# Interface mutations in a nanobody designed against a bacterial DUF3842 family protein

The starting design was a 115-residue nanobody (VHH) modelled against a helical surface and adjoining loops of a bacterial DUF3842 family protein. All structures were computer-generated, and all effects on binding were predicted from them rather than measured.

Target sequence: MNSKRIVLVLDGQGGGMGTQLIKMLAPVLPADCDLLAVGTNVLATNAMLKAGARRGATGENAVVYNASRADLILGPIGMILANGIMGEVSPRMASAVSGSEAEKILVPSSHCGVQIAGTQDCRLEEYLQSAVTLALRALES

Starting nanobody sequence: QVQLQESGGGLVQAGGSLRLSCAVSGILVDSLAFYWYRQAPGKQRELVAIILDSSNAFYADSAKGRFTISRDNTKNTVYLQMDNLKPEDTAVYYCNALLRRRSYWGQGTQVTVSS

Predicted complex (target, then binder):
């Protein structure tokens, strides 16, 4: 198959983090990558589409479906936490994302009640820059 | 301790060329990714080019085919060669590196492209 590699960006709430990830990735993604956005709600989806995602979808089934098809998943770490992002992430969504065979590049956030050892004192912009670097490294091959 | 210092900016006519340099001190650059960003007046800072530690480079659409990012480890310097410059390329250009999850920035160098 000559299908494009799928880069999936997930987000909830207003899509702020997903929007920034897409703004940084879309200009530099290789031509053989398809940049998809899926929001837990339509506000997040629309923000990510306006930021430059090629296609988008919304809701639990869209997350579950697209997570199973992605080669690379980016988004807030709350996307793999049951009831994450103020309850916008159902247990089914979290399971589908965490269980996906895609490489997952997840951004820590103070909203999710998770601390990751060795990840202190970073600004959000630094996490986003690191996520973009990791994504490009994953796509080099 | 870590310092990035850009140079090579200036005024150039459309169609011309400039080479920006980013001199790096205080860190080992052999395995770092380096970035060039730019910021035009009244706009948000935007990514222009990335060179990974593998030396693979990635470019924003506005830069593809015209700009080349490179590095010289013996001089501890990163370059941005800018060819076929357009007035839209007028901006302050910033060199940036990410080390241990901390982002380091230079002071910027002004590039002005006249029509």
């Amino acid at each position: 198959m000559n299908s494009k590699r799928i880069v999936l960006v997930l987000d909830g709430q207003g899509g702020g983090m997903g929007t920034q990830l897409i703004k940084m990735l879309a200009p530099v993604l290789p031509a053989d990558c398809d940049l998809l956005a899926v929001g837990t709600n339509v506000l997040a989806t629309n923000a990510m589409l306006k930021a430059g995602a090629r296609r988008g979808a919304t809701g639990e089934n869209a997350v579950v479906y697209n997570a199973s098809r992605a080669d690379l998943i980016l988004g807030p770490i709350g996307m793999i936490l049951a009831n994450g992002i103020m309850g916008e992430v159902s247990p089914r969504m979290a399971s589908a994302v965490s269980g996906s065979e895609a490489e997952k590049i997840l951004v820590p956030s103070s909203h999710c009640g998770v601390q990751i050892a060795g990840t202190q004192d970073c600004r959000l912009e630094e996490y986003l820059q690191s996520a973009v670097t990791l994504a490009l490294r994953a796509l080099e091959s | 301790q870590v310092q990035l210092q850009e140079s090579g900016g200036g005024l150039v006519q459309a169609g011309g060329s400039l080479r920006l340099s980013c001199a790096v001190s205080g860190i080992l650059v052999d395995s770092l990714a380096f970035y060039w960003y730019r910021q035009a007046p009244g706009k948000q800072r935007e990514l222009v080019a990335i060179i990974l530690d593998s030396s693979n480079a990635f470019y924003a659409d506005s830069a593809k085919g015209r700009f080349t990012i490179s590095r010289d480890n013996t001089k501890n310097t990163v370059y941005l060669q800018m060819d076929n410059l357009k007035p839209e390329d007028t901006a302050v250009y910033y060199c940036n590196a990410l080390l241990r999850r901390r982002s380091y920035w230079g002071q910027g160098t002004q590039v002005t492209v006249s029509s």

Residues were numbered sequentially along each chain, not by an antibody scheme. Target residues are labelled as such, and all others belong to the nanobody.

In the starting complex, CDR3 residues Asn96, Leu98 and Ser103 lay along the target helix bearing Glu126, Gln129 and Ser130, while Tyr35 of CDR1 met target Gln129 and Thr133. CDR2 covered target Leu136, Arg137 and the loop residue Glu140. Framework Leu47 and CDR2 Phe58 reached a separate target loop at Val28 and Pro30. This design was the initial lead, and each variant was built on and compared with the current lead.

## The CDR3 loop and the CDR2 flank

R100D reversed the charge of a CDR3 arginine that had no stable contact with the target. For binding, the mutation was predicted to be beneficial, and it was carried forward. Asp100 found no steady partner in this model either, so direct contacts did not explain the gain.

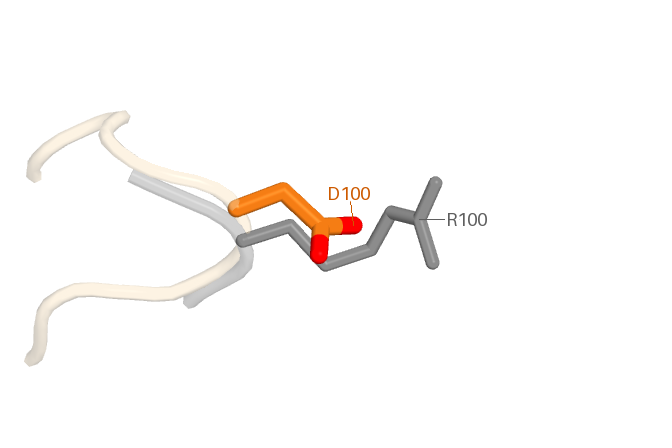
Close-up of R100D, with the old side chain gray and the new one orange; target residues, blue in the close-ups, were too distant to be drawn here. Throughout, dashed lines are the polar contacts of just the one model drawn; a bond that most other predictions lack is treated as absent in the text.

R101I placed a branched hydrophobic residue at the next position, where arginine had rested against target Cys122 and Tyr127. In the predictions the mutant looked no better or worse, and the current lead was kept. Ile101 touched the same residues, and Leu98 gained contact with target Thr133. The positive charge apparently contributed little here.

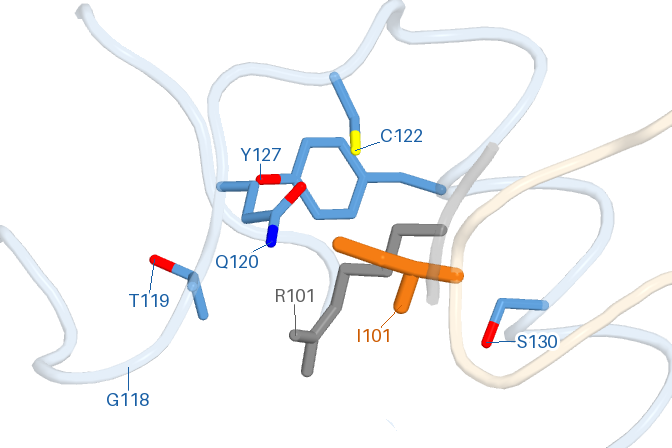
R101I beside target Thr119, Gln120, Cys122 and Tyr127.

N56S/Y59I/L99D altered both CDR2 and CDR3. Asn56 had lain against target Glu140 and hydrogen-bonded to it, Tyr59 had grazed target Pro27 and Val28, and Leu99 had no lasting contact. Introducing these mutations was predicted to raise binding, and the variant became the current lead. Ser56 kept the hydrogen bond, Ile59 remained marginal and Asp99 had no steady partner. Elsewhere, framework Asp61 settled against target Pro27 with a hydrogen bond between their backbones, and Leu47 took over from Phe58 at target Val28. Better seating on this loop may have helped, but no single mutation could be credited.

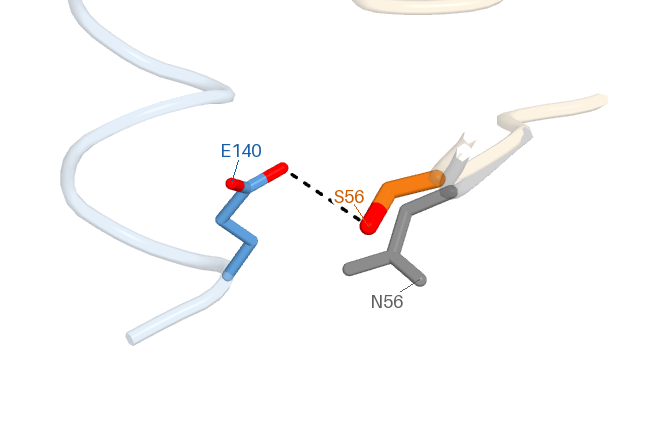
N56S with target Glu140.

S103D put a carboxylate on a CDR3 residue that had touched target Glu126 and formed a backbone hydrogen bond with it. The computed effect on binding was strongly detrimental, and the mutation was dropped. Asp103 still lay against the glutamate, but the hydrogen bond was gone and two negative charges now sat close together. Repulsion probably accounted for much of the loss.

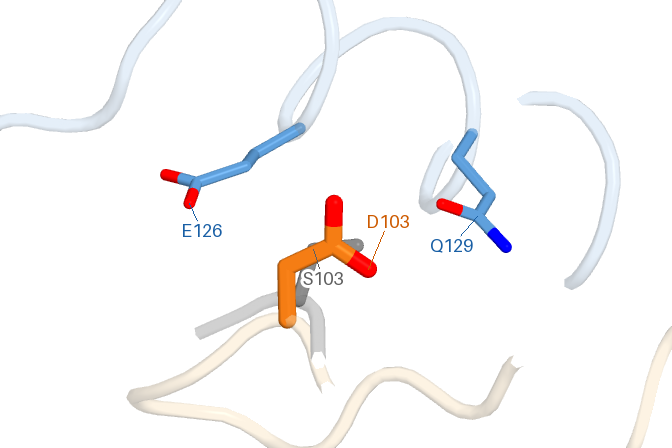
S103D with target Glu126 and Gln129.

S54N enlarged a CDR2 serine that hydrogen-bonded to target Glu140. The mutant looked like a step backward in predicted binding and was not retained. Asn54 preserved the bond, and Phe58 added contacts with target Val28 and Glu140, so the contacts offered no clear reason for the decline.

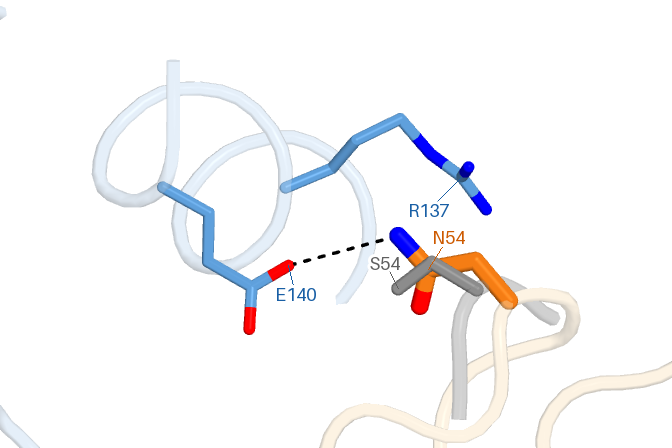
S54N near target Arg137 and Glu140.

## The helix face around target Gln129

I59Y/L98F/D99L restored two starting residues and made position 98 aromatic. Leu98 had covered target Glu126, Gln129 and Ser130, whereas Ile59 only brushed target Pro27 and Val28 and Asp99 had no stable contact. Introducing the set was expected to lower binding, and the current lead stood. Each new residue had the same contacts as its predecessor, but Asp61 no longer rested on target Pro27. That loss may have mattered, although this variant could not separate the mutations.

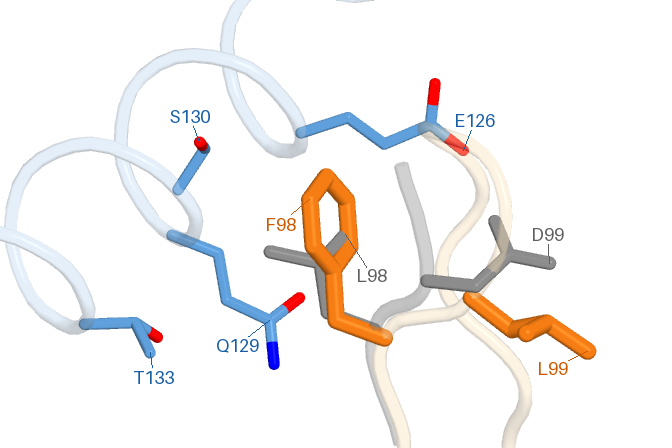
L98F and D99L with target Glu126, Gln129, Ser130 and Thr133.

A33N/S56K/I59Y changed CDR1 Ala33, which lightly touched target Thr133, along with Ser56, a hydrogen-bond partner of target Glu140, and Ile59 at the fringe of target Pro27 and Val28. For predicted binding, the combination was severely detrimental, and it was discarded. Asn33 pressed against target Thr133, Lys56 touched target Glu140 without a hydrogen bond or salt bridge, and Asp61 again lost its packing against target Pro27. Crowding at position 33, the missing bond and the looser loop contact were all plausible contributors.

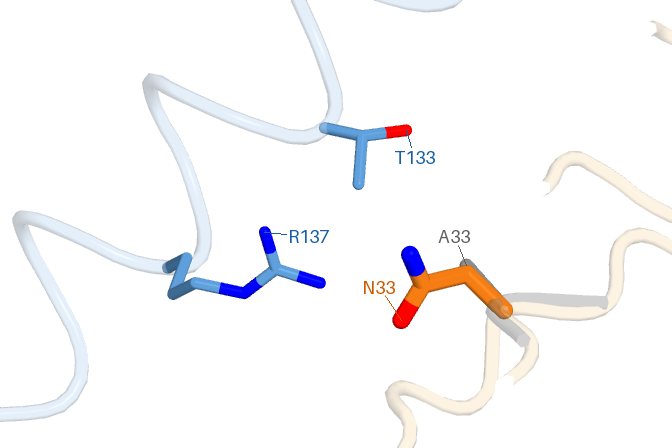
A33N with target Thr133 and Arg137.

L98F alone replaced the leucine lying over target Glu126, Gln129 and Ser130. The mutant looked like an improvement in computed binding and became the current lead. Phe98 covered the same residues, and Asp100 now formed a salt bridge with target Arg137. The broad ring probably fitted the helix surface better and may have helped position the loop. By inference, the earlier decline with I59Y/L98F/D99L arose from one or both reversions, or from their interplay with Phe98.

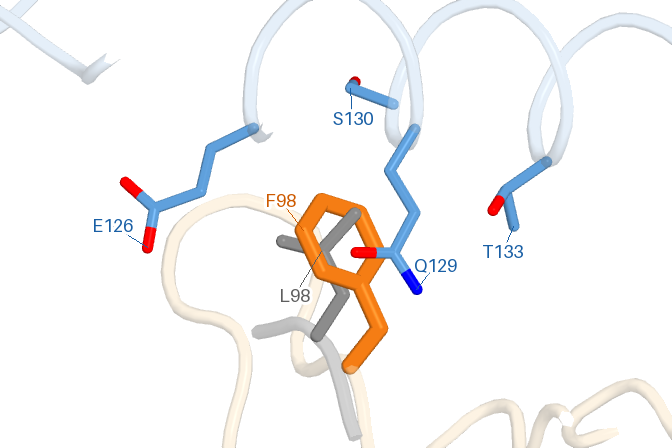
L98F with target Glu126, Gln129, Ser130 and Thr133.

N96Q added a methylene to the CDR3 asparagine that hydrogen-bonded to target Gln129. Introducing it was predicted to lower binding sharply, so Asn96 stayed. Gln96 still made the bond and Ile50 gained contact with target Val28, but Tyr35 lost its hydrogen bond to the backbone of target Gln129. The longer amide seemingly kept its own partner at the expense of the surrounding geometry.

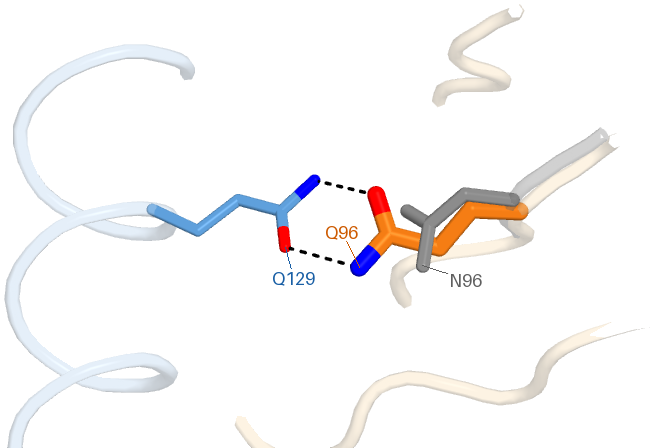
N96Q with target Gln129.

## Target Arg137 and neighbouring helix contacts

D53Y/R101K/S103I replaced three polar contacts. Asp53 had formed a salt bridge with target Arg137, Arg101 had hydrogen-bonded to target Gln120, and Ser103 had bonded to target Gln129 and, through the backbone, to target Glu126. The modelled effect on binding was detrimental, and the variant was set aside. Tyr53 leaned on target Arg137, while Lys101 only skimmed target Cys122 and Glu126. Ile103 kept the backbone bond and lay against target Glu125, Glu126 and Gln129. Phe98 exchanged target Glu126 for Thr133, Tyr35 bonded to that threonine's backbone, and Ile50 reached target Val28. The new contacts apparently did not make up for the polar interactions lost.

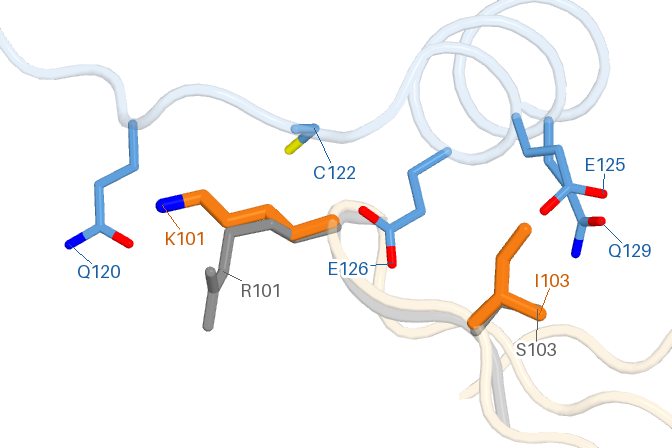
S103I and R101K with target Gln120, Cys122, Glu125, Glu126 and Gln129.

D53Y by itself removed the CDR2 carboxylate paired with target Arg137. The mutant looked like a setback for predicted binding and was not kept. Tyr53 lay against the arginine and hydrogen-bonded to it, suggesting a cost from either the lost charge or the added bulk. This mutation could therefore have contributed to the preceding result.

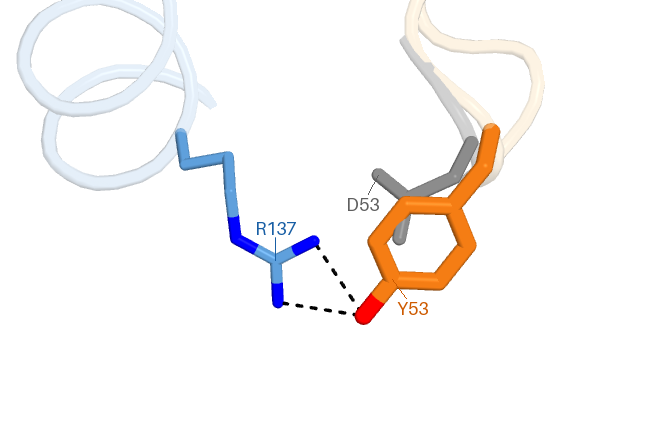
D53Y with target Arg137.

D53Q exchanged the same salt-bridging aspartate for a neutral amide. Introducing it was expected to leave binding essentially intact, and the current lead was unchanged. Gln53 hydrogen-bonded to target Arg137. The charge thus appeared dispensable, and the tyrosine's disadvantage more likely came from its large, rigid ring.

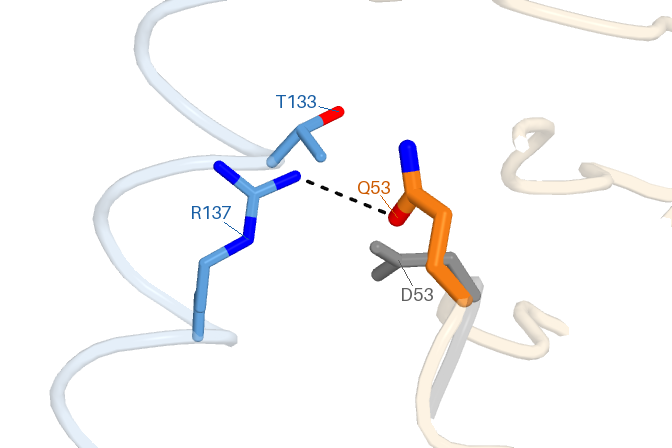
D53Q with target Thr133 and Arg137.

## Packing positions and their surroundings

Y35W enlarged the CDR1 aromatic that rested on target Gln129 and hydrogen-bonded to both that residue's backbone and target Thr133. For binding, the mutation was computed to be neutral, and Tyr35 was retained. Trp35 made neither bond but contacted target Met24, Gln129 and Val132. Wider hydrophobic contact probably offset the lost polar interactions.

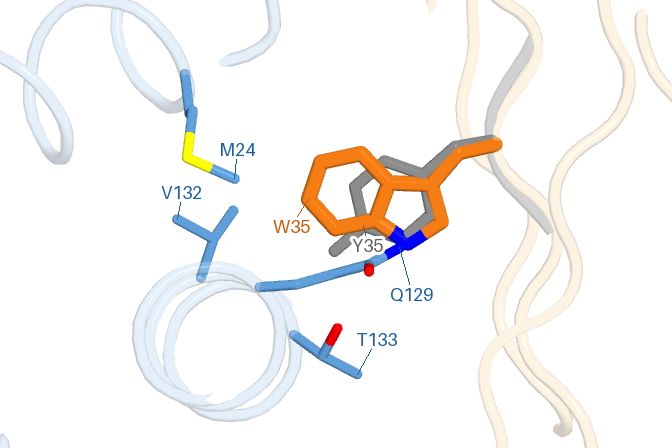
Y35W among target Met24, Gln129, Val132 and Thr133.

L52Y/I59V/N96Q changed Leu52, which sat against target Leu136 and Arg137, Ile59, which grazed target Pro27 and Val28, and Asn96, the partner of target Gln129. In the predictions this mutant looked like a large step backward, and it was rejected. The complex could not be modelled reliably, so no new contacts could be assigned. N96Q had been very costly alone and may have been sufficient, leaving the effects of the other mutations unresolved.

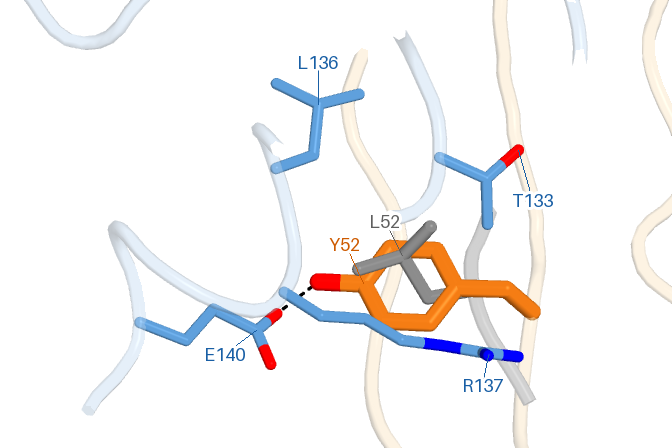
L52Y with target Thr133, Leu136, Arg137 and Glu140.

R101N shortened and neutralised the CDR3 arginine that, in the current lead, hydrogen-bonded to target Gln120. Introducing it was predicted to leave binding about the same, and Arg101 remained. Asn101 made only glancing contact with target Gln120, Cys122 and Glu126. Together with R101I, this suggested that the interface depended little on this side chain.

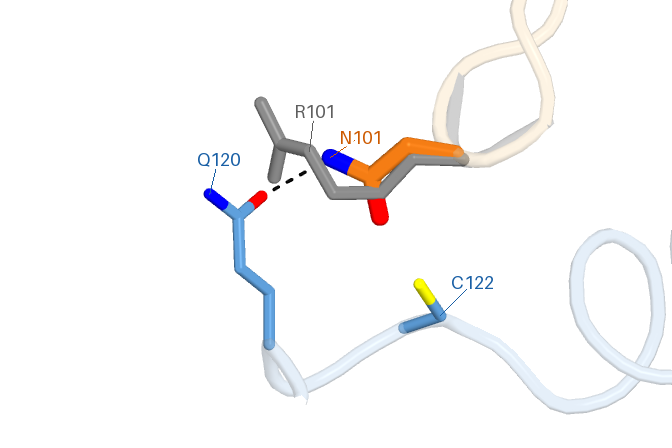
R101N near target Gln120 and Cys122.

F98R substituted a flexible cation for the ring covering target Glu126, Gln129 and Ser130. The predicted effect on binding was detrimental, and Phe98 was kept. Arg98 formed a salt bridge with target Glu126, hydrogen-bonded to its backbone and to target Gln129, and still touched target Ser130. Tyr35 gained a bond to the backbone of target Thr133, Tyr37 gained one to target Gln129, and Ser103 switched a bond from target Gln129 to Glu126. These additions may not have repaid the cost of stripping water from an arginine and immobilising it where a nonpolar ring had fitted.

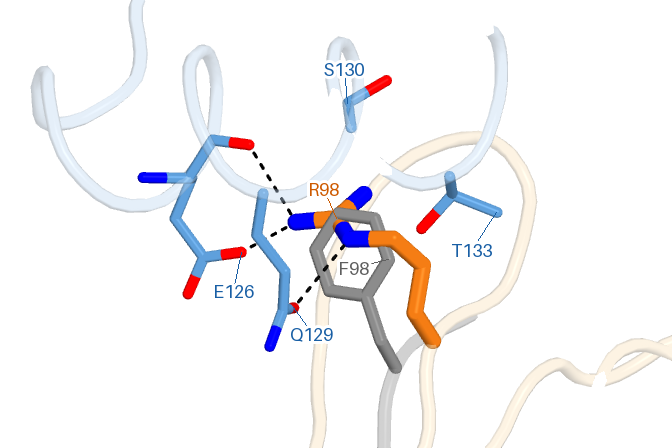
F98R with target Glu126, Gln129, Ser130 and Thr133.

F58H/F98L/D100N altered two rings and a charge. Phe58 had spanned target Val28, Pro30 and Leu136, Phe98 had covered target Glu126, Gln129 and Ser130, and Asp100 had paired with target Arg137. The mutant looked far poorer in computed binding and was not adopted. His58 retained only target Leu136, Leu98 kept the same helix partners, and Asn100 had no steady contact. Tyr35 stopped resting on target Gln129, although Tyr37 bonded to that glutamine and Leu52 reached target Glu140. Undoing L98F probably explained part of the loss, but the shares of the reduced hydrophobic contact at position 58 and the missing salt bridge were not isolated.

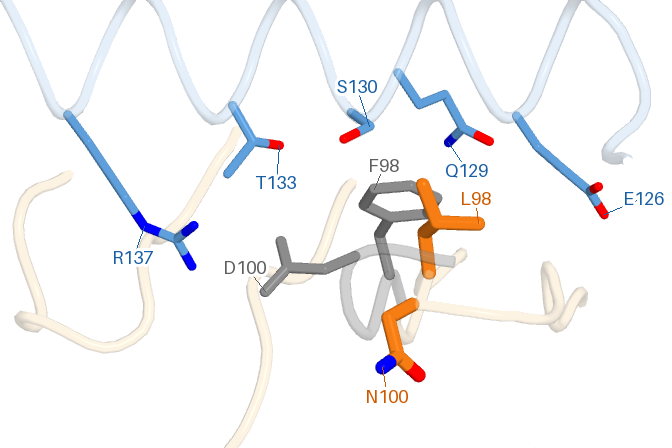
F98L and D100N with target Glu126, Gln129, Ser130, Thr133 and Arg137.

## The assembled interface

The best design of the series carried N56S/Y59I/L98F/L99D/R100D. It was predicted to bind far better than the starting design, and its interface was modelled with confidence.

Final nanobody sequence: QVQLQESGGGLVQAGGSLRLSCAVSGILVDSLAFYWYRQAPGKQRELVAIILDSSSAFIADSAKGRFTISRDNTKNTVYLQMDNLKPEDTAVYYCNAFDDRRSYWGQGTQVTVSS

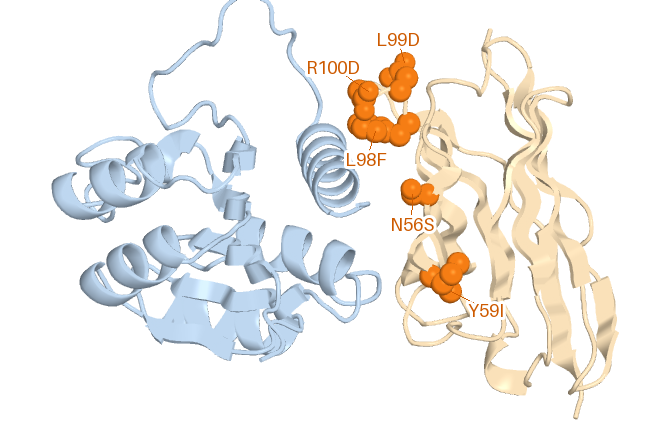
The whole final complex, with the target pale blue, the nanobody pale orange and the side chains that differ from the start shown as orange spheres.

The predictions favored a binder that covered the target helix from Glu125 to Arg137 with nonpolar side chains and short polar ones. Around target Gln129, they preferred phenylalanine to leucine or arginine at position 98, asparagine to glutamine at 96, and serine to aspartate at 103. Either tyrosine or tryptophan served at 35. Toward the helix end, target Arg137 was met by Asp100 and by aspartate or glutamine at 53, while the small hydroxyl residues Ser54 and Ser56 bonded to target Glu140.

The favored design also placed hydrophobic Leu47, Ile50, Leu52 and Phe58 over target Met24, Val28, Pro30 and Leu136, with framework Asp61 at target Pro27 and Arg45 paired with target Glu125, although none of these positions was varied alone. Position 101 tolerated quite different side chains. The predictions argued against a negative charge at 103 beside target Glu126, a longer side chain at 96 or 54, a bulky ring at 53, and exchanging the aromatic at 98 for a charged residue, even one that made more hydrogen bonds.